The binder covers a stretch of beta sheet on the ribosomal silencing factor RsfS from Gammaproteobacteria, together with the helices and loop around it. Aromatic and aliphatic side chains make up much of this surface, with acidic residues along one edge.

The target sequence is: MKKDSGKLKKLIIKILDDLKIEEIVALDVKPLTSITDFMIIGTGRSSRHIQSAAEKLIDEARKQGYRHLTLESDKGLGWTLVDFNDAIVHLMLPEARQLYALEKLWGTEKK

The binder is a nanobody of 118 residues, which starts as: EVQLVESGGGLVQPGGSLRLSCTASGMIAFFKSMGWYRQAPGNQRELAATIDYLGVTNYADSVKGRFTISRDKNTVYLQMNSLKPEDTAVYYCHLEKYARGGGTVDYWGQGTQVTVSS

Modelled complex:
């Protein structure tokens, strides 16, 4: 059964926006890799906000028929990740987002 | 505190195949690259193959077309085909993990011996 990854991307962005995740960026990584279609990156206010947002995202996506594969969190890094297979969501504290700069790494340049 | 557990090394005839695996215990979801380096007696440790979080691979010229790196969650595999005596080395699993405060930290396995007898 074929899933529409563009539909998943739009749903995730809407849910994250409703959850007050800031500076949401979606990167189309299909030209770079086959592991996923989109990397979606957003900034949360706190570790609790990021964790709560990830959990609520998973619940809301499930209601629309999109099951996650994994949820990973590292409080020391200020970084939580949700893998939906066709999209991978990165929720980060502001300082983590600046330090690790995933958009520069995966947006337009291959290493 | 990530521990890397390697397996799959051994003795093989030229032209044979081996599959190395390396499983990271602990939290590795937030890494930059993972892969394999090798060291033959009397030589410096050199890159053999790496794979980043997105699955983008990098190979040493000496192994391109013969070795294939892949990743499944916390485990990275190195499929080694058409092995040559020159591939004889200790193969070390390597993890380049994002570190608190920026940058990365390197973790290394204890190494697994691959011997290709002529």
């Amino acid at each position: 059964m074929k899933k529409d990854s563009g539909k998943l991307k739009k749903l995730i962005i809407k849910i994250l926006d409703d959850l007050k995740i800031e500076e949401i960026v979606a990167l189309d990584v299909k030209p770079l890799t086959s592991i996923t279609d989109f990397m979606i990156i957003g900034t949360g206010r706190s570790s609790r906000h990021i964790q709560s947002a990830a959990e609520k995202l998973i619940d809301e996506a499930r209601k629309q028929g999109y099951r996650h594969l994994t949820l990973e969190s590292d409080k020391g890094l200020g970084w939580t990740l949700v893998d939906f297979n066709d999209a991978i969501v990165h929720l980060m504290l502001p300082e983590a987002r600046q330090l690790y700069a995933l958009e520069k790494l995966w947006g337009t340049e291959k290493k | 505190e990530v521990q890397l557990v390697e397996s799959g090394g051994g003795l093989v005839q030229p032209g044979g195949s081996l599959r190395l695996s390396c499983t990271a215990s602990g939290m590795i979801a937030f890494f930059k690259s993972m892969g394999w380096y090798r060291q033959a007696p009397g030589n410096q440790r050199e890159l053999a193959a790496t794979i980043d979080y997105l699955g983008v691979t990098n190979y040493a010229d000496s192994v391109k077309g013969r070795f294939t790196i892949s990743r499944d969650k916390n485990t990275v595999y190195l499929q080694m085909n058409s092995l040559k005596p020159e591939d004889t080395a200790v193969y070390y699993c390597h993890l380049e993990k994002y570190a608190r405060g920026g940058g990365t930290v390197d973790y290394w396995g204890q190494g697994t011996q691959v011997t290709v007898s002529s």

None of the binders described here has been made or assayed, so all structures and binding effects are predictions. Residues are numbered sequentially along each chain, not by an antibody scheme.

All three binding loops reach the target at the start: CDR1 through A29 and F30, CDR2 through Y53 and L54, and CDR3 through Y98, A99 and R100. Each design mutates the best binder so far, called the template.

The first design makes F30V in CDR1, where the phenylalanine lies against target E72, S73, D74, L77, W79 and L81. In this model, the mutation appears to leave the binder worse at binding. No reliable pose emerges, and valine is probably too short to cover the patch beneath the ring.

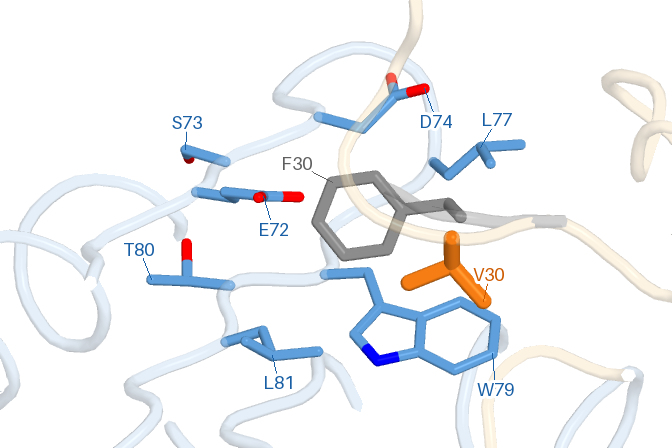
F30V is shown near target E72, L77, W79 and L81, with the old side chain gray, the new one orange and target residues blue. These views use one predicted model apiece and draw its polar contacts as dashes; the text goes by what most predictions agree on, which may be fewer bonds.

Design 2 pairs D52S in CDR2 with R100S in CDR3. Binder D52 has no steady contact, while R100 rests on target G76. The predicted outcome is a gain in binding, and this becomes the template. Binder S52 hydrogen-bonds to target E109, and S100 to the backbone of target G76. Binder V56 also meets E109, while Y53 leaves target I88. Either new bond may help, as may removing a negative charge near a glutamate.

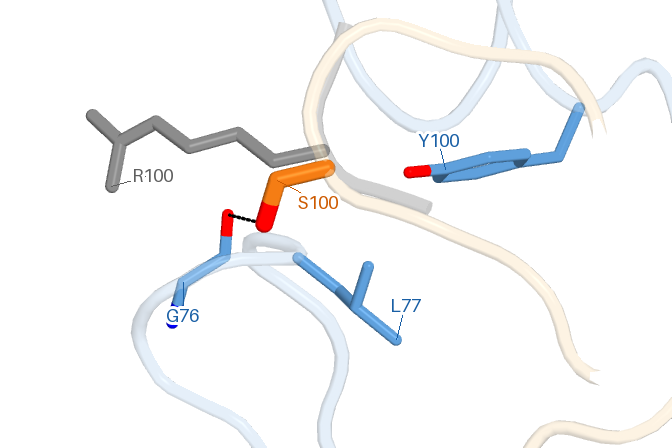
R100S is shown with target G76, L77 and Y100.

Design 3 makes G102V and G103D in CDR3. Binder G102 grazes target L99 and Y100, and G103 has no steady partner. Set against the template, the variant is predicted to be a weaker binder. Its placement is uncertain, so contacts cannot explain the loss.

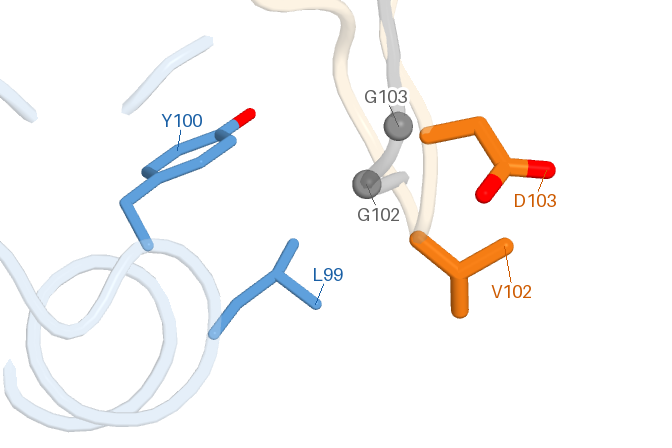
G102V and G103D are shown with target L99 and Y100.

Design 4 combines G103D with Y53D, replacing a CDR2 tyrosine that sits against target M39, H90 and W106. If both are applied, binding is expected to go down. Binder D53 only brushes M39 and H90, D103 finds no steady partner, and S52 and V56 lose target E109. Giving up these contacts without replacement is a plausible cause.

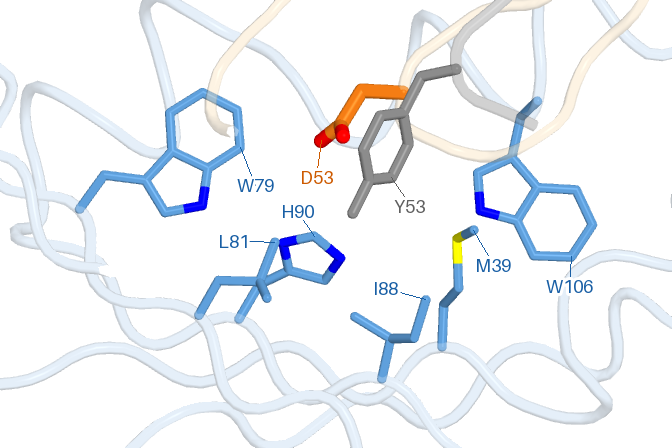
Y53D is shown with target M39, I88, H90 and W106.

Design 5 joins I28G in CDR1 to Y53D and G102V. Binder I28 has no steady contact, Y53 lies on target M39, H90 and W106, and G102 skims target L99 and Y100. Taken together, the mutations appear to favor binding strongly in the model, and all three enter the template. The new residues touch little: G28 has no steady partner, D53 grazes target I35 and W106, and V102 grazes target L99.

Elsewhere, binder K32 now meets target L105, V56 meets target L32, and S52 trades its bond to target E109 for contact with W106. The loops may be settling more closely onto these hydrophobic helical residues, though no single mutation can be credited.

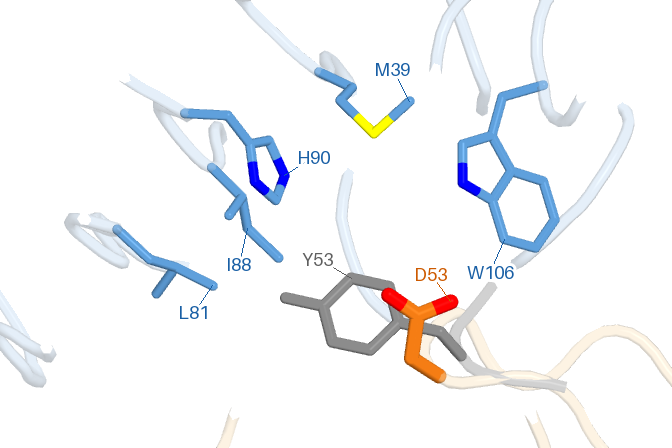
Y53D is shown with target M39, L81, H90 and W106.

Design 6 makes S100G and G103L. Binder S100 bonds to the backbone of target G76, and G103 now brushes target L99 and Y100. It seems from the prediction that the pair is unfavorable to binding. Binder L103 rests on Y100, but G100 loses the hydrogen bond and only skims target L77 and Y100. The added packing may not repay the lost bond.

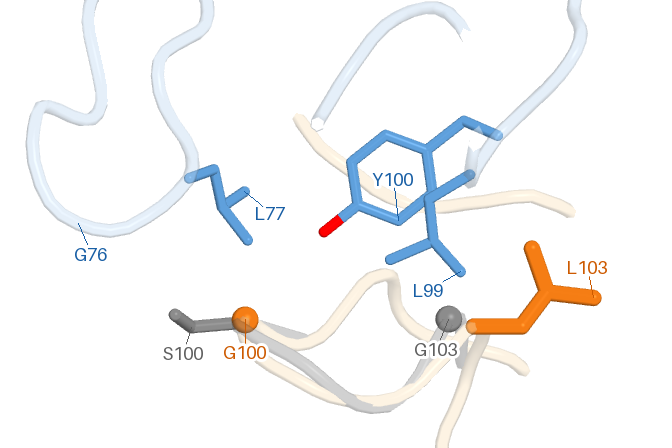
S100G and G103L are shown with target G76, L77, L99 and Y100.

Design 7 makes G103D alone, at the glycine that brushes target L99 and Y100. In this model, it appears to leave the binder better at binding, and it joins the template. The aspartate touches the same residues just as lightly, so contacts do not explain the gain. Its presence in two earlier, unfavorable pairs suggests that the surrounding sequence matters.

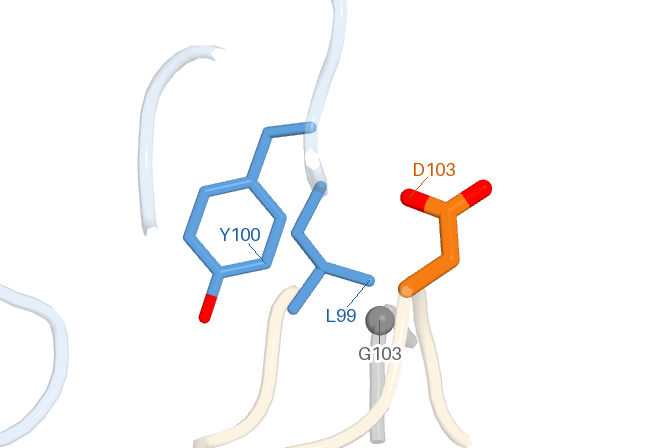
G103D is shown with target L99 and Y100.

Design 8 changes each loop, with K32I, G55L and G101R. Binder K32 lies against target L105, G55 grazes target I35, and G101 grazes target L99 and Y100. The computed outcome is a large loss of binding. The pose shifts, and I32 leaves L105 for faint contact with target E103 and K104. Binder L55 presses on I35, R101 bonds to the backbone of target K75 and G76, and both R101 and Y98 meet target L77. These new contacts may come at the price of a poorer overall fit.

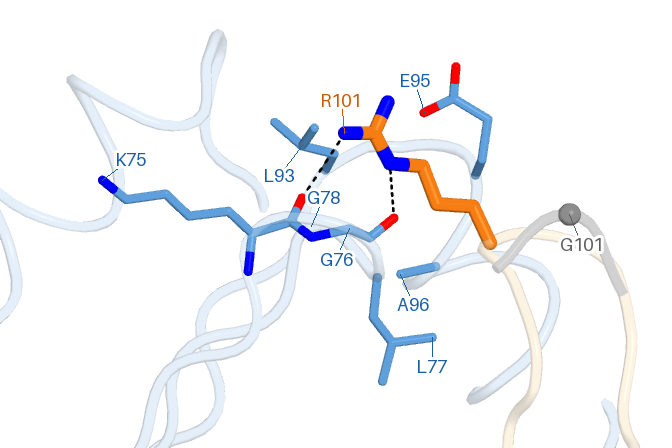
G101R is shown with target K75, G76 and L77, with the old binder laid onto the new pose.

Design 9 makes F30Y, G101I and D103F. Binder F30 occupies the patch around target W79, while G101 and D103 skim target L99 and Y100. Against the template, this variant is predicted to bind far more weakly. It has no dependable pose, and the added hydroxyl or the bulkier CDR3 could be responsible.

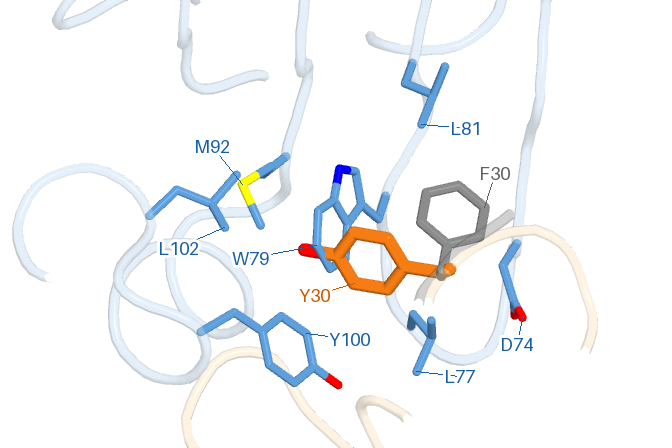
F30Y is laid onto the earlier pose, near target D74, L77, W79 and L81.

Design 10 pairs F30I with S100E, replacing the ring on target W79 and the serine bonded to target G76. If both are applied, binding is expected to fall sharply. The binder cannot be placed with confidence. Isoleucine lacks a flat aromatic face and glutamate lacks serine's hydroxyl, so both contacts may suffer.

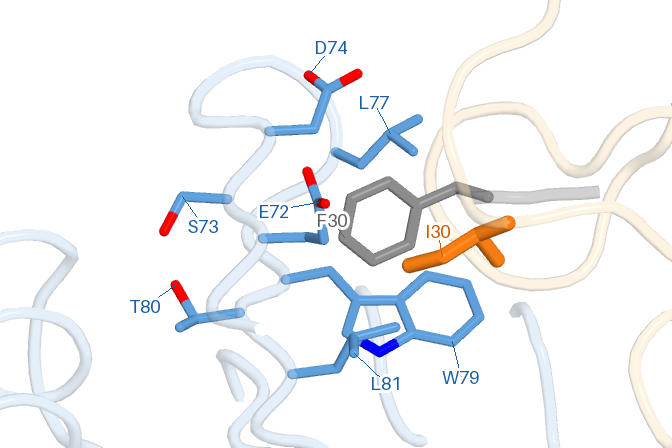
F30I is laid onto the earlier pose, near target E72, L77, W79 and L81.

Design 11 makes F30L, D53S and S100G. Binder F30 covers the target's W79 patch, D53 brushes target I35 and W106, and S100 bonds to target G76. As a group, the mutations appear to disfavor modelled binding strongly. No pose is dependable, though losing both the ring and the hydrogen bond is a reasonable explanation.

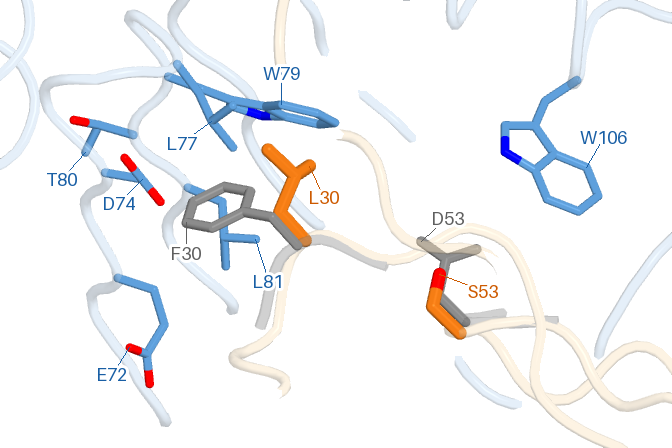
F30L and D53S are laid onto the earlier pose, near target L77, W79, L81 and W106.

Design 12 makes L54K, Y98G and V102I. Binder L54 nestles against target M39 and W106 and forms a backbone hydrogen bond to target T33. Binder Y98 lies on target W79 and Y100, and V102 skims target L99 and Y100. It seems that this set, placed in the template, is highly unfavorable to predicted binding. The pose is unresolved, but a charge in a hydrophobic site and the removal of an aromatic ring could each be costly.

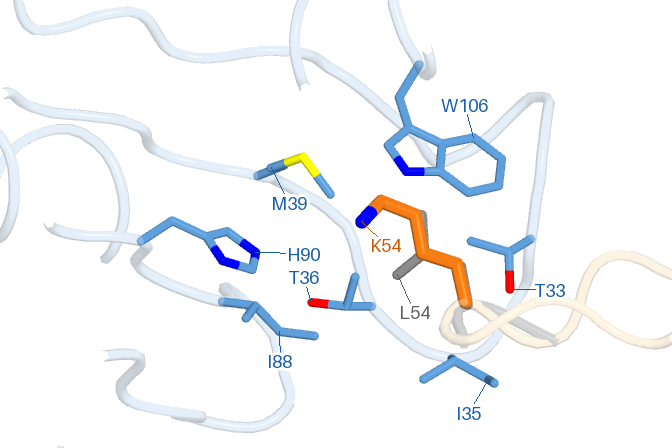
L54K is laid onto the earlier pose, near target T33, M39 and W106.

Design 13 combines F30Y, on the target's W79 patch, with G101F, where glycine lightly touches target L99 and Y100. In this model, the pair appears to leave the binder much worse at binding. No reliable pose results. As in design 9, tyrosine arrives with a bulky residue at binder position 101, so their effects cannot be separated.

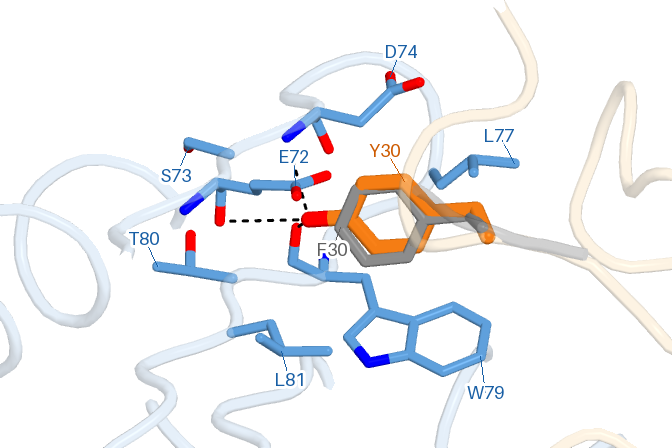
F30Y is shown with target E72, D74, L77, W79 and L81.

Design 14 makes S100T and V102I, at the serine bonded to target G76 and the valine grazing target L99 and Y100. The predicted outcome is no real change in binding, and the template stays. Binder T100 keeps the bond and also leans on G76, while I102 touches as lightly as valine. Both are probably tolerated because they preserve the original chemistry.

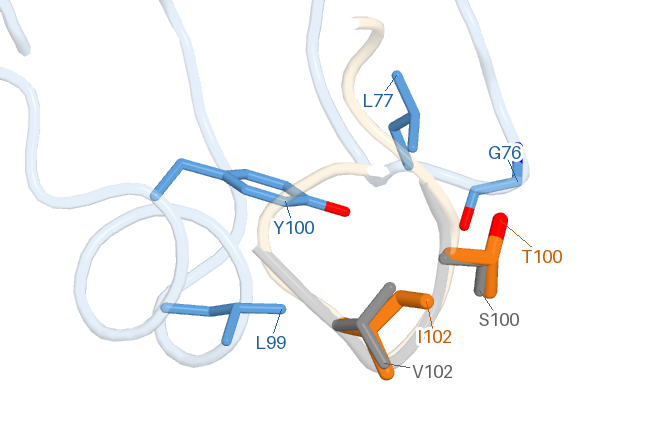
S100T and V102I are shown with target G76, L77, L99 and Y100.

Design 15 makes F30I, G101D and D103T, replacing the ring on target W79 and two residues that brush target L99 and Y100. Set against the template, the variant is computed to be a far weaker binder. Its position is uncertain. It shares F30I with design 10, which casts suspicion on that mutation without isolating it.

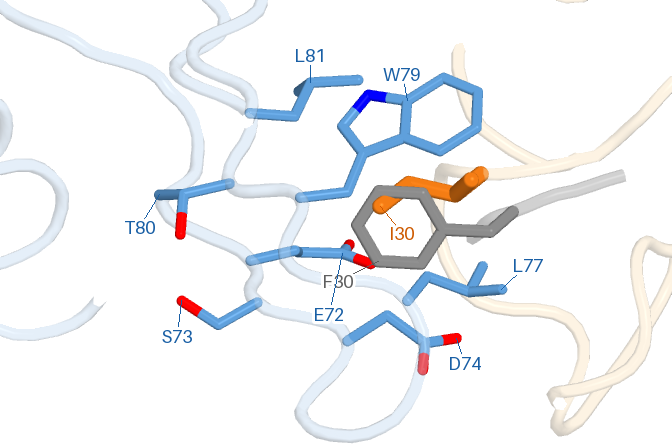
F30I is shown with target E72, D74, L77, W79 and L81.

Design 16 makes F30M alone, where the ring touches target E72, S73, D74, L77, W79 and L81. If it is applied, binding is expected to go down. Methionine keeps most of these contacts but exchanges target L81 for T80. A flexible chain can apparently span the patch, yet probably fills it less well than a rigid ring.

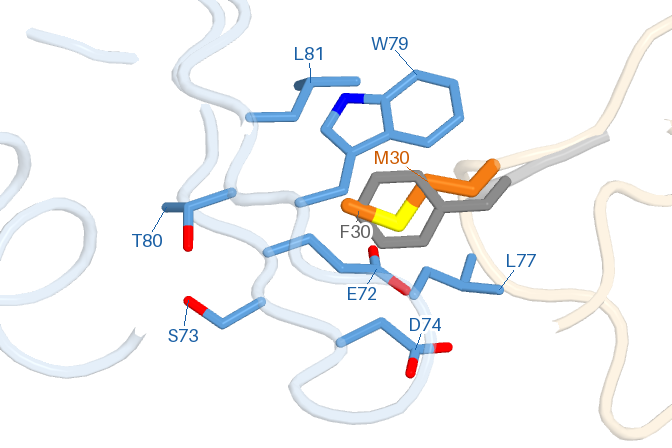
F30M is shown with target L77, W79, T80 and L81.

Design 17 makes S100M at the serine bonded to the backbone of target G76. Taken on its own, it appears to disfavor binding in the model. Methionine rests on G76 without a hydrogen bond. Together with the threonine and glycine variants, this suggests that a small hydroxyl-bearing side chain is what the site rewards.

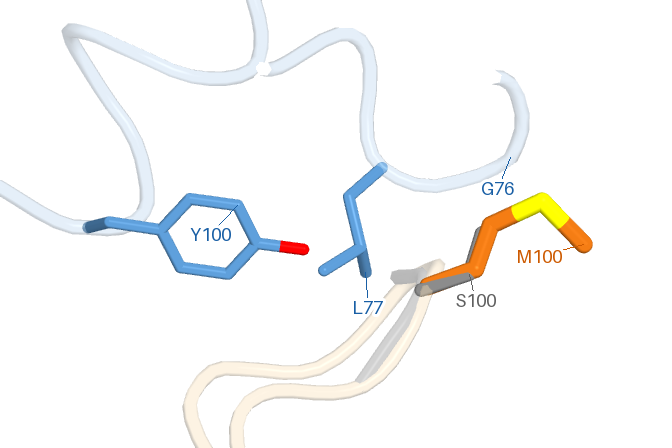
S100M is shown with target G76, L77 and Y100.

Design 18 makes A29Y, F30G and Y98F. Binder A29 touches target E72, F30 covers the adjoining patch, and Y98 lies on target W79 and Y100. It seems from the prediction that the combination is very unfavorable to binding. No trustworthy pose is found. Losing the F30 side chain is a likely cause, although the other mutations may contribute.

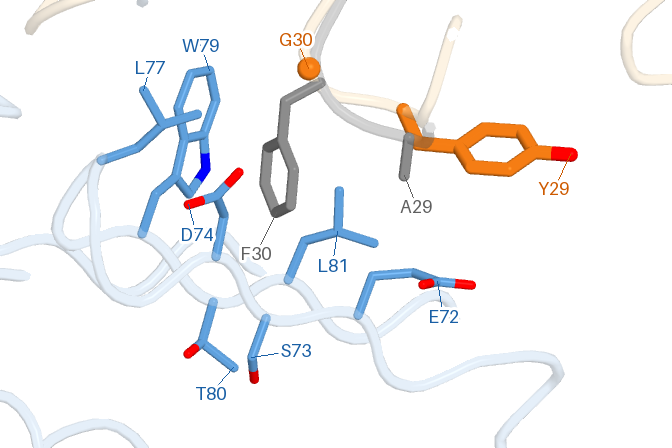
A29Y and F30G are laid onto the earlier pose, near target E72, L77, W79 and L81.

Design 19 makes V56Y in CDR2, where valine sits against target L32 and W106. In this model, the mutation appears to leave the binder far worse at binding. Tyrosine touches the same residues, so contacts alone do not explain the loss, but the ring may be too large for a close fit.

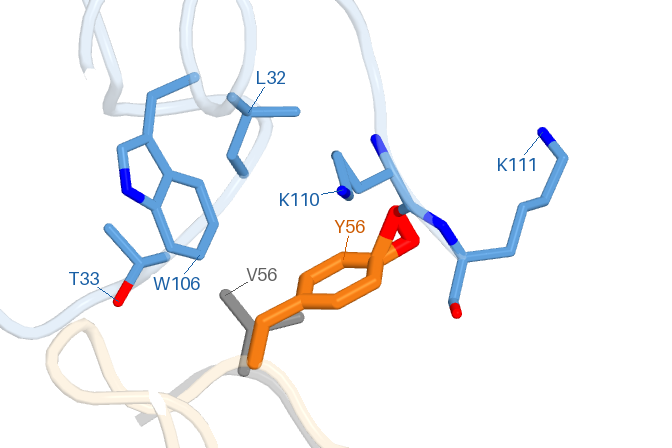
V56Y is shown with target L32, T33 and W106.

The best binder overall is design 7, which carries I28G, D52S, Y53D, R100S, G102V and G103D. It is predicted to bind far better than the starting nanobody, and its interface is modelled with confidence.

Its sequence is: EVQLVESGGGLVQPGGSLRLSCTASGMGAFFKSMGWYRQAPGNQRELAATISDLGVTNYADSVKGRFTISRDKNTVYLQMNSLKPEDTAVYYCHLEKYASGVDTVDYWGQGTQVTVSS

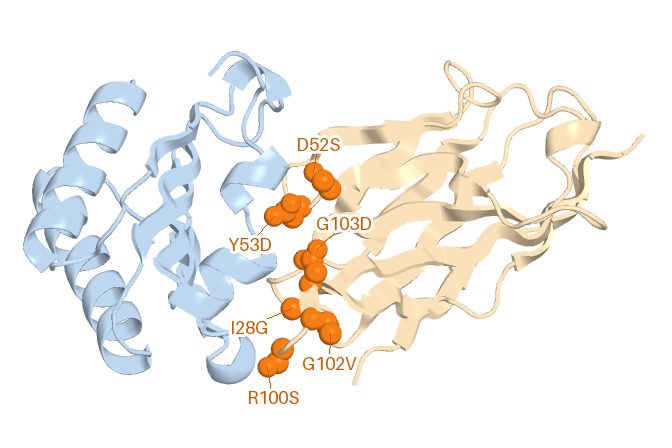
The final complex is shown with the target pale blue, the binder pale orange and the side chains that differ from the start as orange spheres.

Against this target, the predictions favor phenylalanine at binder position 30, covering target L77, W79 and L81 and the edge from E72 to D74. Every design that replaces it fares worse. Nearby, binder A29 and K32 rest on target E72 and L105, respectively. In CDR2, the favored arrangement gathers a small S52 and aliphatic L54 and V56 around target W106, with L54 also reaching target M39 and T33, and V56 reaching target L32.

In CDR3, the predictions favor serine or threonine at position 100, bonded to the backbone of target G76. Binder Y98 lies on target W79 and Y100, and the backbone of binder A99 bonds to that same Y100. Glycine at binder position 101, valine or isoleucine at 102 and aspartate at 103 complete the loop, although they make little contact.

The clearest things to avoid are losing the ring at binder position 30, losing the hydroxyl at 100 and placing a large aromatic residue at 56. A charge at 54, a missing ring at 98 and added bulk at 55 or 101 also accompany large predicted losses, but that evidence comes only from combined mutations.